# Substitutions in an antibody Fv against a carrier domain-containing protein

The starting design is an antibody Fv set against a helical face of a carrier domain-containing protein from Pseudonocardiaceae. A model supplies every structure and binding effect here, and nothing is measured.

Target: MAAPTRDEVFAVLKEQVLAVAPDLDPVAVVPGASMAELGVDSLDRVDVVVAAVEALGVDAPLHGLGRAANLGELTELLRAGVAP

Starting design: VH: DVQLQESGPSLVKPSQTLSLTCSVTGDTRLVFLLSWIRKFPGNRLEYMGYVNYEDETKYNPSLKSRISITRDTSKNQYYLDLNSVTTEDTATYYCANGTLEYWGQGTLVTVSA VL: DIVLTQSPATLSVTPGNSVSLSCRASQSVGTKLHWYQQKSHESPRLLIKAASTLQSGIPSRFSGSGSGTDFTLSINSVETEDFGMYFCQQRGGFPLTFGGGTKLEIK

Here is the predicted structure of the unmutated complex.
Amino acid sequence: MAAPTRDEVFAVLKEQVLAVAPDLDPVAVVPGASMAELGVDSLDRVDVVVAAVEALGVDAPLHGLGRAANLGELTELLRAGVAP
Amino acid sequence: DVQLQESGPSLVKPSQTLSLTCSVTGDTRLVFLLSWIRKFPGNRLEYMGYVNYEDETKYNPSLKSRISITRDTSKNQYYLDLNSVTTEDTATYYCANGTLEYWGQGTLVTVSA
Amino acid sequence: DIVLTQSPATLSVTPGNSVSLSCRASQSVGTKLHWYQQKSHESPRLLIKAASTLQSGIPSRFSGSGSGTDFTLSINSVETEDFGMYFCQQRGGFPLTFGGGTKLEIK
């Protein structure tokens, strides 16, 4: 059983962000950015987190994931949920 | 698993404020934001709006600033206030989580003189 | 607002037969279209997320397809517990909107 790397998890997360906000410049989607700063509204942020959780097979509670300060923190929270 | 339960009056007079509470139990971490939805007679559903864990709100423009959604995190409770109601506000009111996967049982509110 | 038009309004079926329910959006919602079942005196139950993703605990006889503006919910070999209302719901734009529903009833 291979645990995903940080880069693999971030790539999944970035794909989901661009899926809900296809007009975003992919270069702007970096670990230091937050979905709020990128203009992703609260409902779309829920969709991103849920889709990432499903794609990665994460068991972590969705509530805790929504409090990450930026995509990098969210990546680490998601990664921790995959690697029990 | 999370459980949501609406509570409040079943009868409200026109021009009054309709006030409802959504109580959340179980895994409250599954509620990233809380939505209110209503179902009119005749099976039409209307999304009313939400409040999230940072107290940001967004409301359906159809409610013309009559709506306020708030929360009390110490009680795991969320509140809907709808001002200046008319008989057209008669509906079954639901609360639901942000993905609309978990819904309360709904509460019928009748607006009648 | 994005309008979702469901057809037919009522669908009568003999258990064991298969049916398809249509949902059409007034503008593209991509795949951000969900399907709900609601039985009498119950709250809505999510069946299909994002046009085609079957939710945990939902029987495999349910499936969804479509993107953009045209979406279909299919039920293979309808069972008696499937009778009730079916709603589509979009998250492609705010406010979130629902279709008018299709009533599935016994023939």

Binder residues carry H: (heavy) or L: (light), target residues have no prefix, and numbering is sequential along each chain. Each variant is compared with the parent, the best design so far.

H:F32, H:L33, H:Y50, L:F94 and L:L96 cover the target's L43 and V46. Around them, salt bridges join L:K32 to D44, L:R91 to D47, L:K49 to E54, H:E56 to R45 and H:K58 to D41.

## 1. L:K49->R

This framework lysine pairs with the target's E54. With L:K49->R, the binder is predicted to track the parent closely. Arginine keeps the bridge and adds contact with V50, and hydrogen bonds appear elsewhere, but without net benefit. The parent stays.

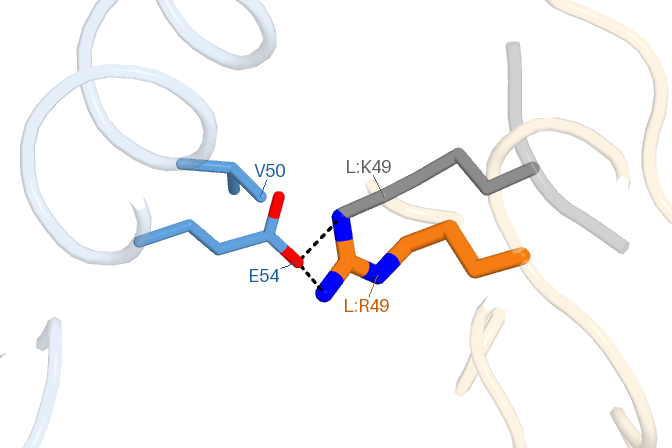
L:K49->R beside target V50 and E54, with the old side chain gray, the new one orange and target residues blue. Dashes in these pictures mark polar contacts in a single prediction; a bond that most other predictions lack is treated as absent in the text.

## 2. H:V31->K

This CDR-H1 valine makes no lasting target contact. For H:V31->K, the computed binding verdict is neutral. Lysine also finds no partner, which probably explains the indifference. Valine stays.

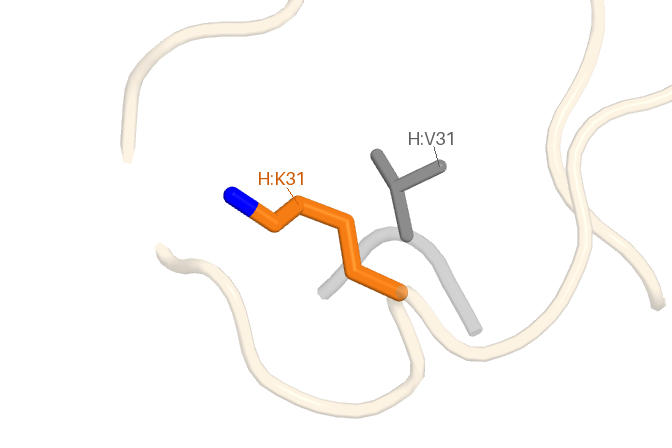
H:V31->K, with no target residue near enough to draw.

## 3. H:F32->K

The CDR-H1 phenylalanine rests against V46. H:F32->K seems to diminish predicted affinity. The model cannot place the variant confidently, plausibly because a charged side chain suits this hydrophobic surface poorly. Phenylalanine stays.

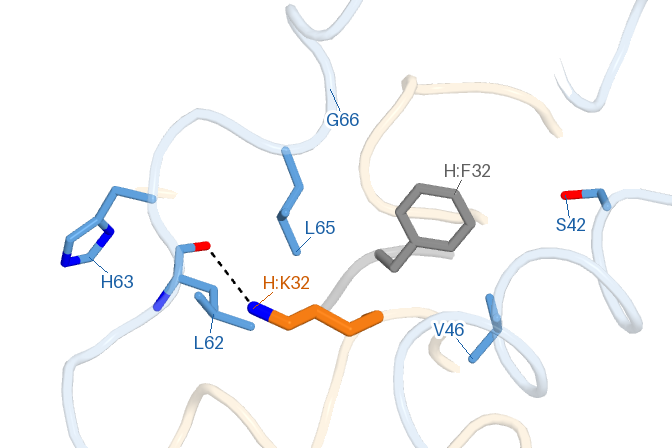
H:F32->K with target S42, V46, L62, H63, L65 and G66.

## 4. H:F32->Y, H:L33->Q, H:Y50->L

Together these residues cover S42, L43 and V46. Their replacement has an unfavorable predicted effect on binding, and no reliable pose emerges. Added polarity or the lost H:Y50 ring could be responsible, but the effects cannot be separated. The parent stands.

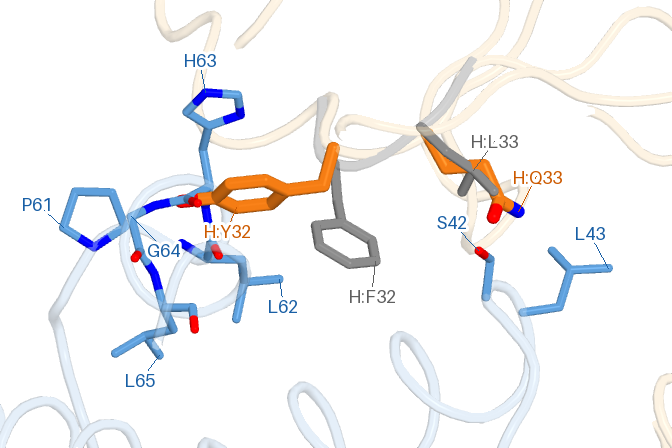
H:F32->Y and H:L33->Q laid onto the earlier pose, near target S42, L43 and residues P61 to L65.

## 5. H:R29->T

The CDR-H1 arginine lies against P61. The predicted verdict on H:R29->T is improved binding. Threonine contacts L62 and H63 instead, suggesting that a short side chain nestles better against this target loop. This becomes the parent.

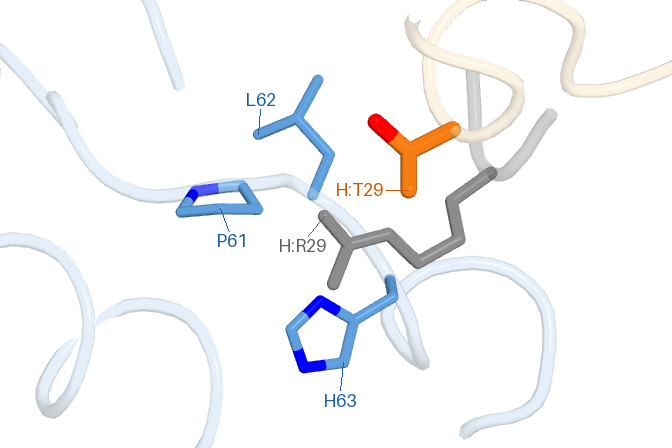
H:R29->T with target P61, L62 and H63.

## 6. H:L33->Y

This CDR-H1 leucine touches S42, L43 and V46. Taken alone, H:L33->Y is predicted to bind far less tightly than the parent. Its placement is uncertain, and the ring is probably too bulky for this central site. Leucine stays.

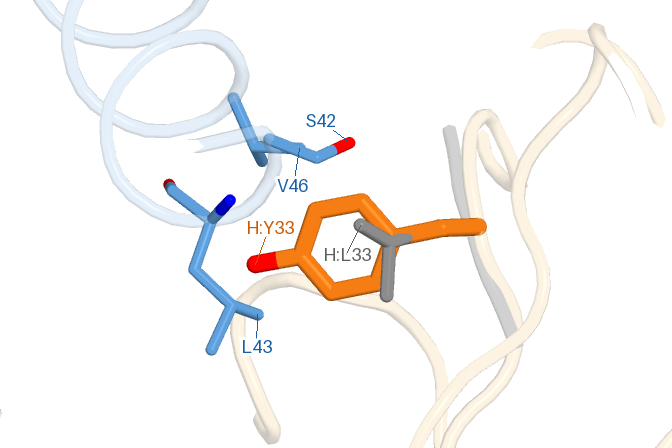
H:L33->Y laid onto the earlier pose, with target S42, L43 and V46.

## 7. L:K32->N, L:R91->Y, L:F94->I

L:K32 and L:R91 pair with D44 and D47 and hydrogen-bond to the V20 and L43 backbones, while L:F94 contacts L43. With all three substitutions, the binder is expected to fall far below the parent. No dependable pose remains. Removing two positive charges beside target aspartates is a likely cause, though untested apart from the L:F94 change. The variant is dropped.

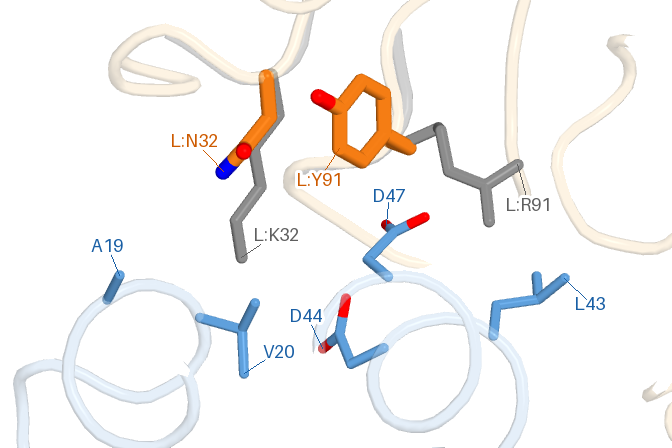
L:R91->Y and L:K32->N laid onto the earlier pose, with target A19, V20, L43, D44 and D47.

## 8. H:Y50->R

The CDR-H2 tyrosine covers S42 and L43. For H:Y50->R, the computed verdict is strongly unfavorable. The model settles on no clear pose, perhaps because a flexible, charged chain cannot replace a flat ring against L43. Tyrosine stays.

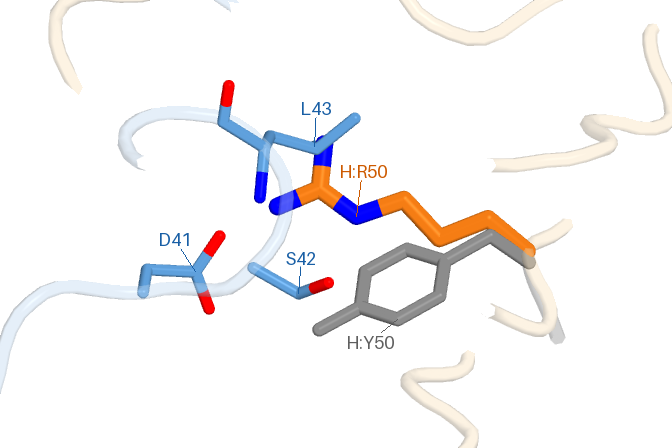
H:Y50->R laid onto the earlier pose, with target D41, S42 and L43.

## 9. L:K32->L

This CDR-L1 lysine bonds to D44 and the V20 backbone. L:K32->L appears to lower modelled affinity. Leucine only grazes A19 and V20, and new packing by H:Y47 and L:R91 apparently cannot make up for the lost polar bonds. Lysine stays.

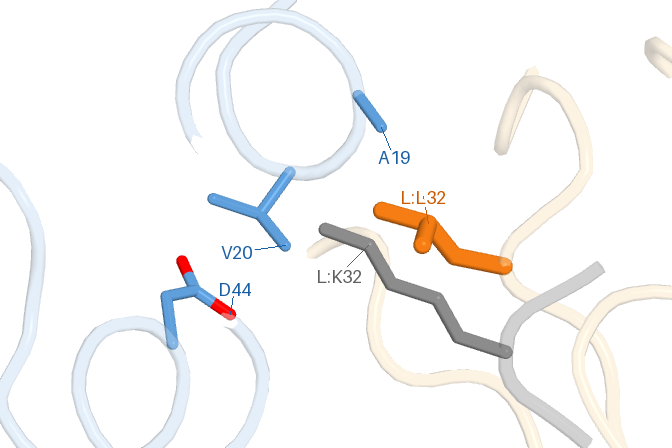
L:K32->L with target A19, V20 and D44.

## 10. H:L33->D

The leucine again starts against S42, L43 and V46. The predicted effect of H:L33->D on binding is very unfavorable. There is no trustworthy pose, and burying a carboxylate against hydrophobic residues would likely be costly. The parent stands.

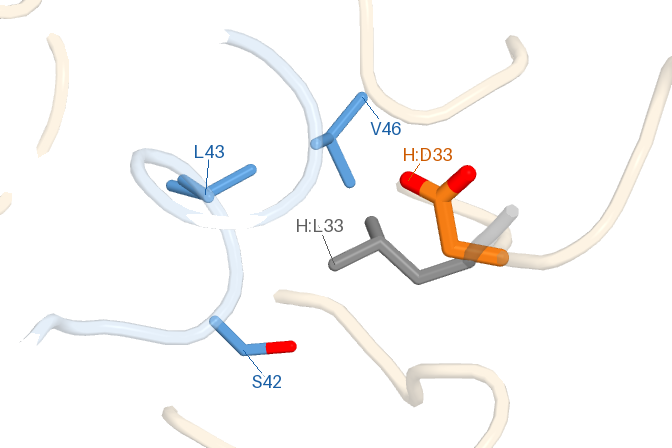
H:L33->D laid onto the earlier pose, with target S42, L43 and V46.

## 11. H:L30->W

This CDR-H1 leucine only brushes L62. The computed verdict on H:L30->W is improved binding. Tryptophan reaches V53 and L65, probably covering surface that leucine leaves unused. It is carried forward.

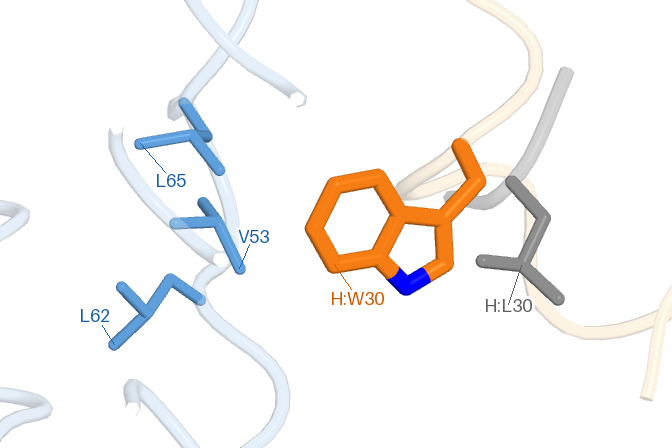
H:L30->W with target V53, L62 and L65.

## 12. H:L33->V, L:K32->N

H:L33 contacts S42, L43 and V46, while L:K32 now only skims V20 and D44. In the model, this variant may well bind less tightly than the parent. Valine keeps S42 and V46 but misses L43, and asparagine has no stable partner. Either loss could outweigh the new packing of H:W30 on V49 and H:F32 on L65. Neither substitution is kept.

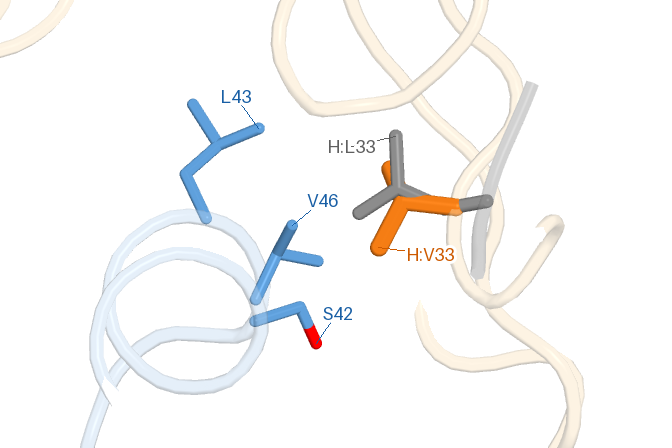
H:L33->V with target S42, L43 and V46.

## 13. H:T29->L, H:T99->L

H:T29 lightly touches L62 and H63, and H:T99 in CDR-H3 grazes V46 and V50. With both leucines, the binder is predicted to underperform the parent by a wide margin. H:L29 meets P61 and L62, and H:L99 meets D47 and V50, but H:W30 loses L65, H:Y53 loses R67 and L:F94 loses L43. The added bulk may shift the whole binder. Both threonines stay.

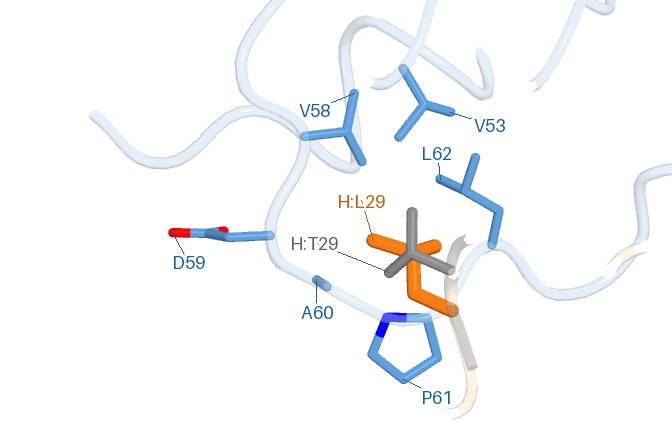
H:T29->L with target V53 and residues V58 to L62, the old binder laid onto the new pose.

## 14. H:W30->R, H:T57->I, L:L96->I

H:W30 rests on V53 and L65, H:T57 in CDR-H2 has no regular partner, and L:L96 in CDR-L3 contacts L43. For this trio, the predicted binding verdict is favorable.

Arginine hydrogen-bonds to the backbone of V58, D59 and A60 and lies against L62, while H:T29 gains packing and a backbone bond at L62. H:I57 stays clear of the target, L:I96 just brushes L43, and some packing on S42 and V46 is lost. Arginine suits exposed loop carbonyls and may drive the gain, but no variant isolates it. All three enter the parent.

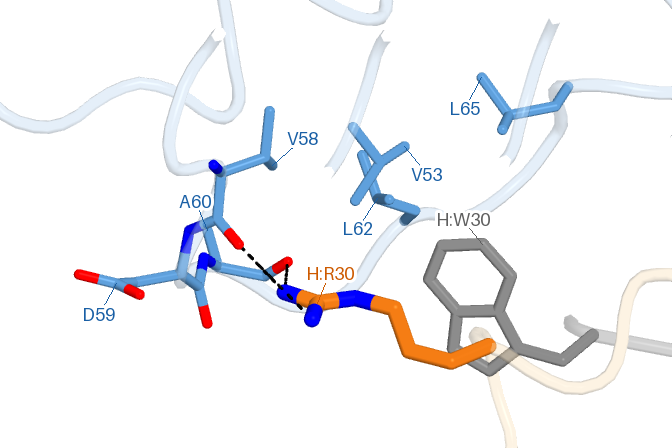
H:W30->R with target V53, V58, D59, A60, L62 and L65.

## 15. H:L33->I, H:Y50->I, L:K32->L

H:L33 covers L43 and V46, H:Y50 touches L43 and hydrogen-bonds to S42, and L:K32 pairs with D44. The combination seems to cut predicted affinity sharply, leaving the pose uncertain. It removes two polar anchors and reshapes a central side chain, though their shares are unknown. The parent stands.

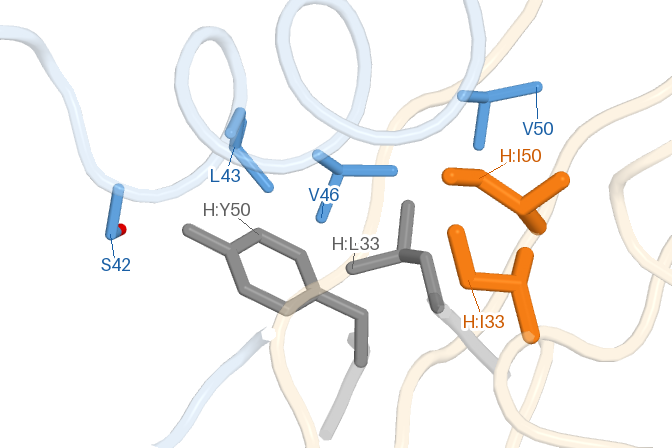
H:L33->I and H:Y50->I with target S42, L43, V46 and V50.

## 16. H:T99->P

The threonine makes only slight contact with V50. H:T99->P has essentially no computed effect on binding. Proline grazes V50 too. The target's E54 gains a bridge to L:K49 but also approaches the like-charged H:E101, effects that may cancel. Threonine stays.

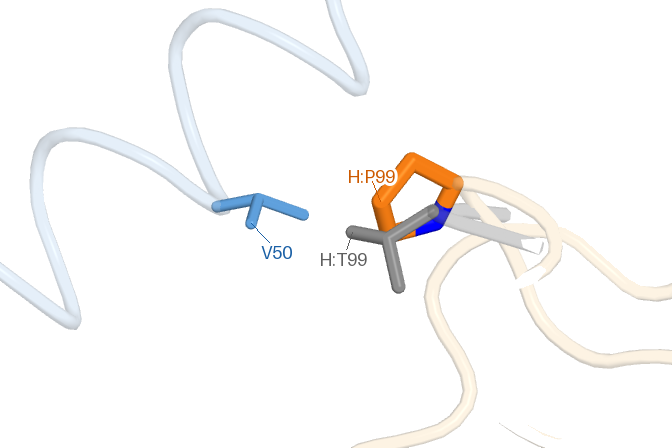
H:T99->P with target V50.

## 17. H:G98->D, H:L100->S

Neither CDR-H3 residue has a steady hold on the target. The predicted verdict on the pair is improved binding. Aspartate contacts V50, serine touches nothing consistently, and H:Y50 regains packing on S42. These contacts do not readily explain the gain, which may reflect loop shape. Both substitutions are kept.

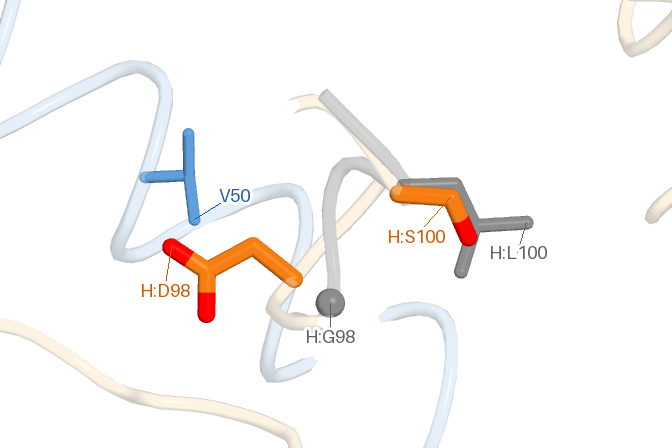
H:G98->D and H:L100->S with target V50.

## 18. H:E54->D

This CDR-H2 glutamate forms a salt bridge with R45 and lies against both R45 and G66. Taken alone, H:E54->D may well bind less tightly than the parent, by the model's estimate. Aspartate keeps the bridge and H:E56 adds another, but the packing disappears, so length seems to matter as well as charge. Glutamate stays.

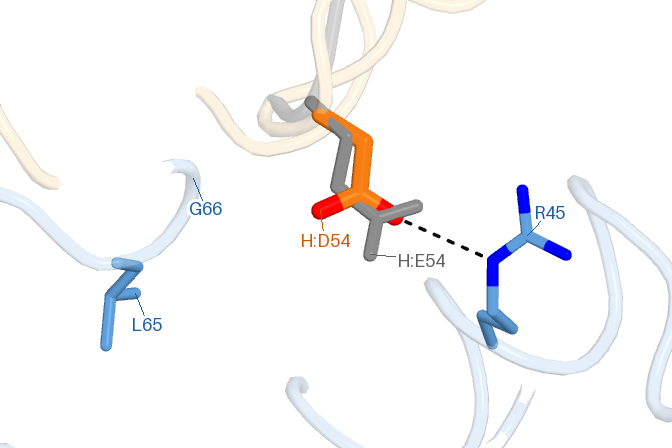
H:E54->D with target R45, L65 and G66.

## The final design

Variant 17 is the best overall, with a confidently modelled interface and far better predicted binding than the start. It carries H:R29->T, H:L30->R, H:T57->I, H:G98->D, H:L100->S and L:L96->I.

Final design: VH: DVQLQESGPSLVKPSQTLSLTCSVTGDTTRVFLLSWIRKFPGNRLEYMGYVNYEDEIKYNPSLKSRISITRDTSKNQYYLDLNSVTTEDTATYYCANDTSEYWGQGTLVTVSA VL: DIVLTQSPATLSVTPGNSVSLSCRASQSVGTKLHWYQQKSHESPRLLIKAASTLQSGIPSRFSGSGSGTDFTLSINSVETEDFGMYFCQQRGGFPITFGGGTKLEIK

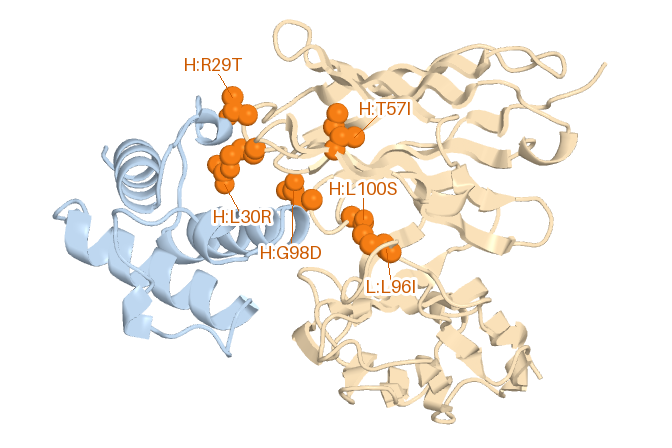
The final complex, with the target pale blue, the binder pale orange and side chains that differ from the start as orange spheres.

## What this target wants

The predictions favor a closely fitted hydrophobic center: leucine at H:33 against L43 and V46, tyrosine at H:50 over S42 and L43, and phenylalanine at H:32, which ends up among V49, V50, V53, L62 and L65. H:Y53 extends this cover.

At the target's V58 to H63 loop, they favor a small threonine at H:29 and a long reach from H:30, where tryptophan improves on leucine and the best design uses arginine to bond to the backbone. Around the rim, they favor lysine at L:32 for D44 and glutamate at H:54 for R45. H:31 and L:49 tolerate the substitutions tried.

The predictions argue against charge at H:32, H:33 or H:50, a bulky ring at H:33, leucines at H:29 and H:99 together, and removing the light chain's positive charges beside D44 and D47.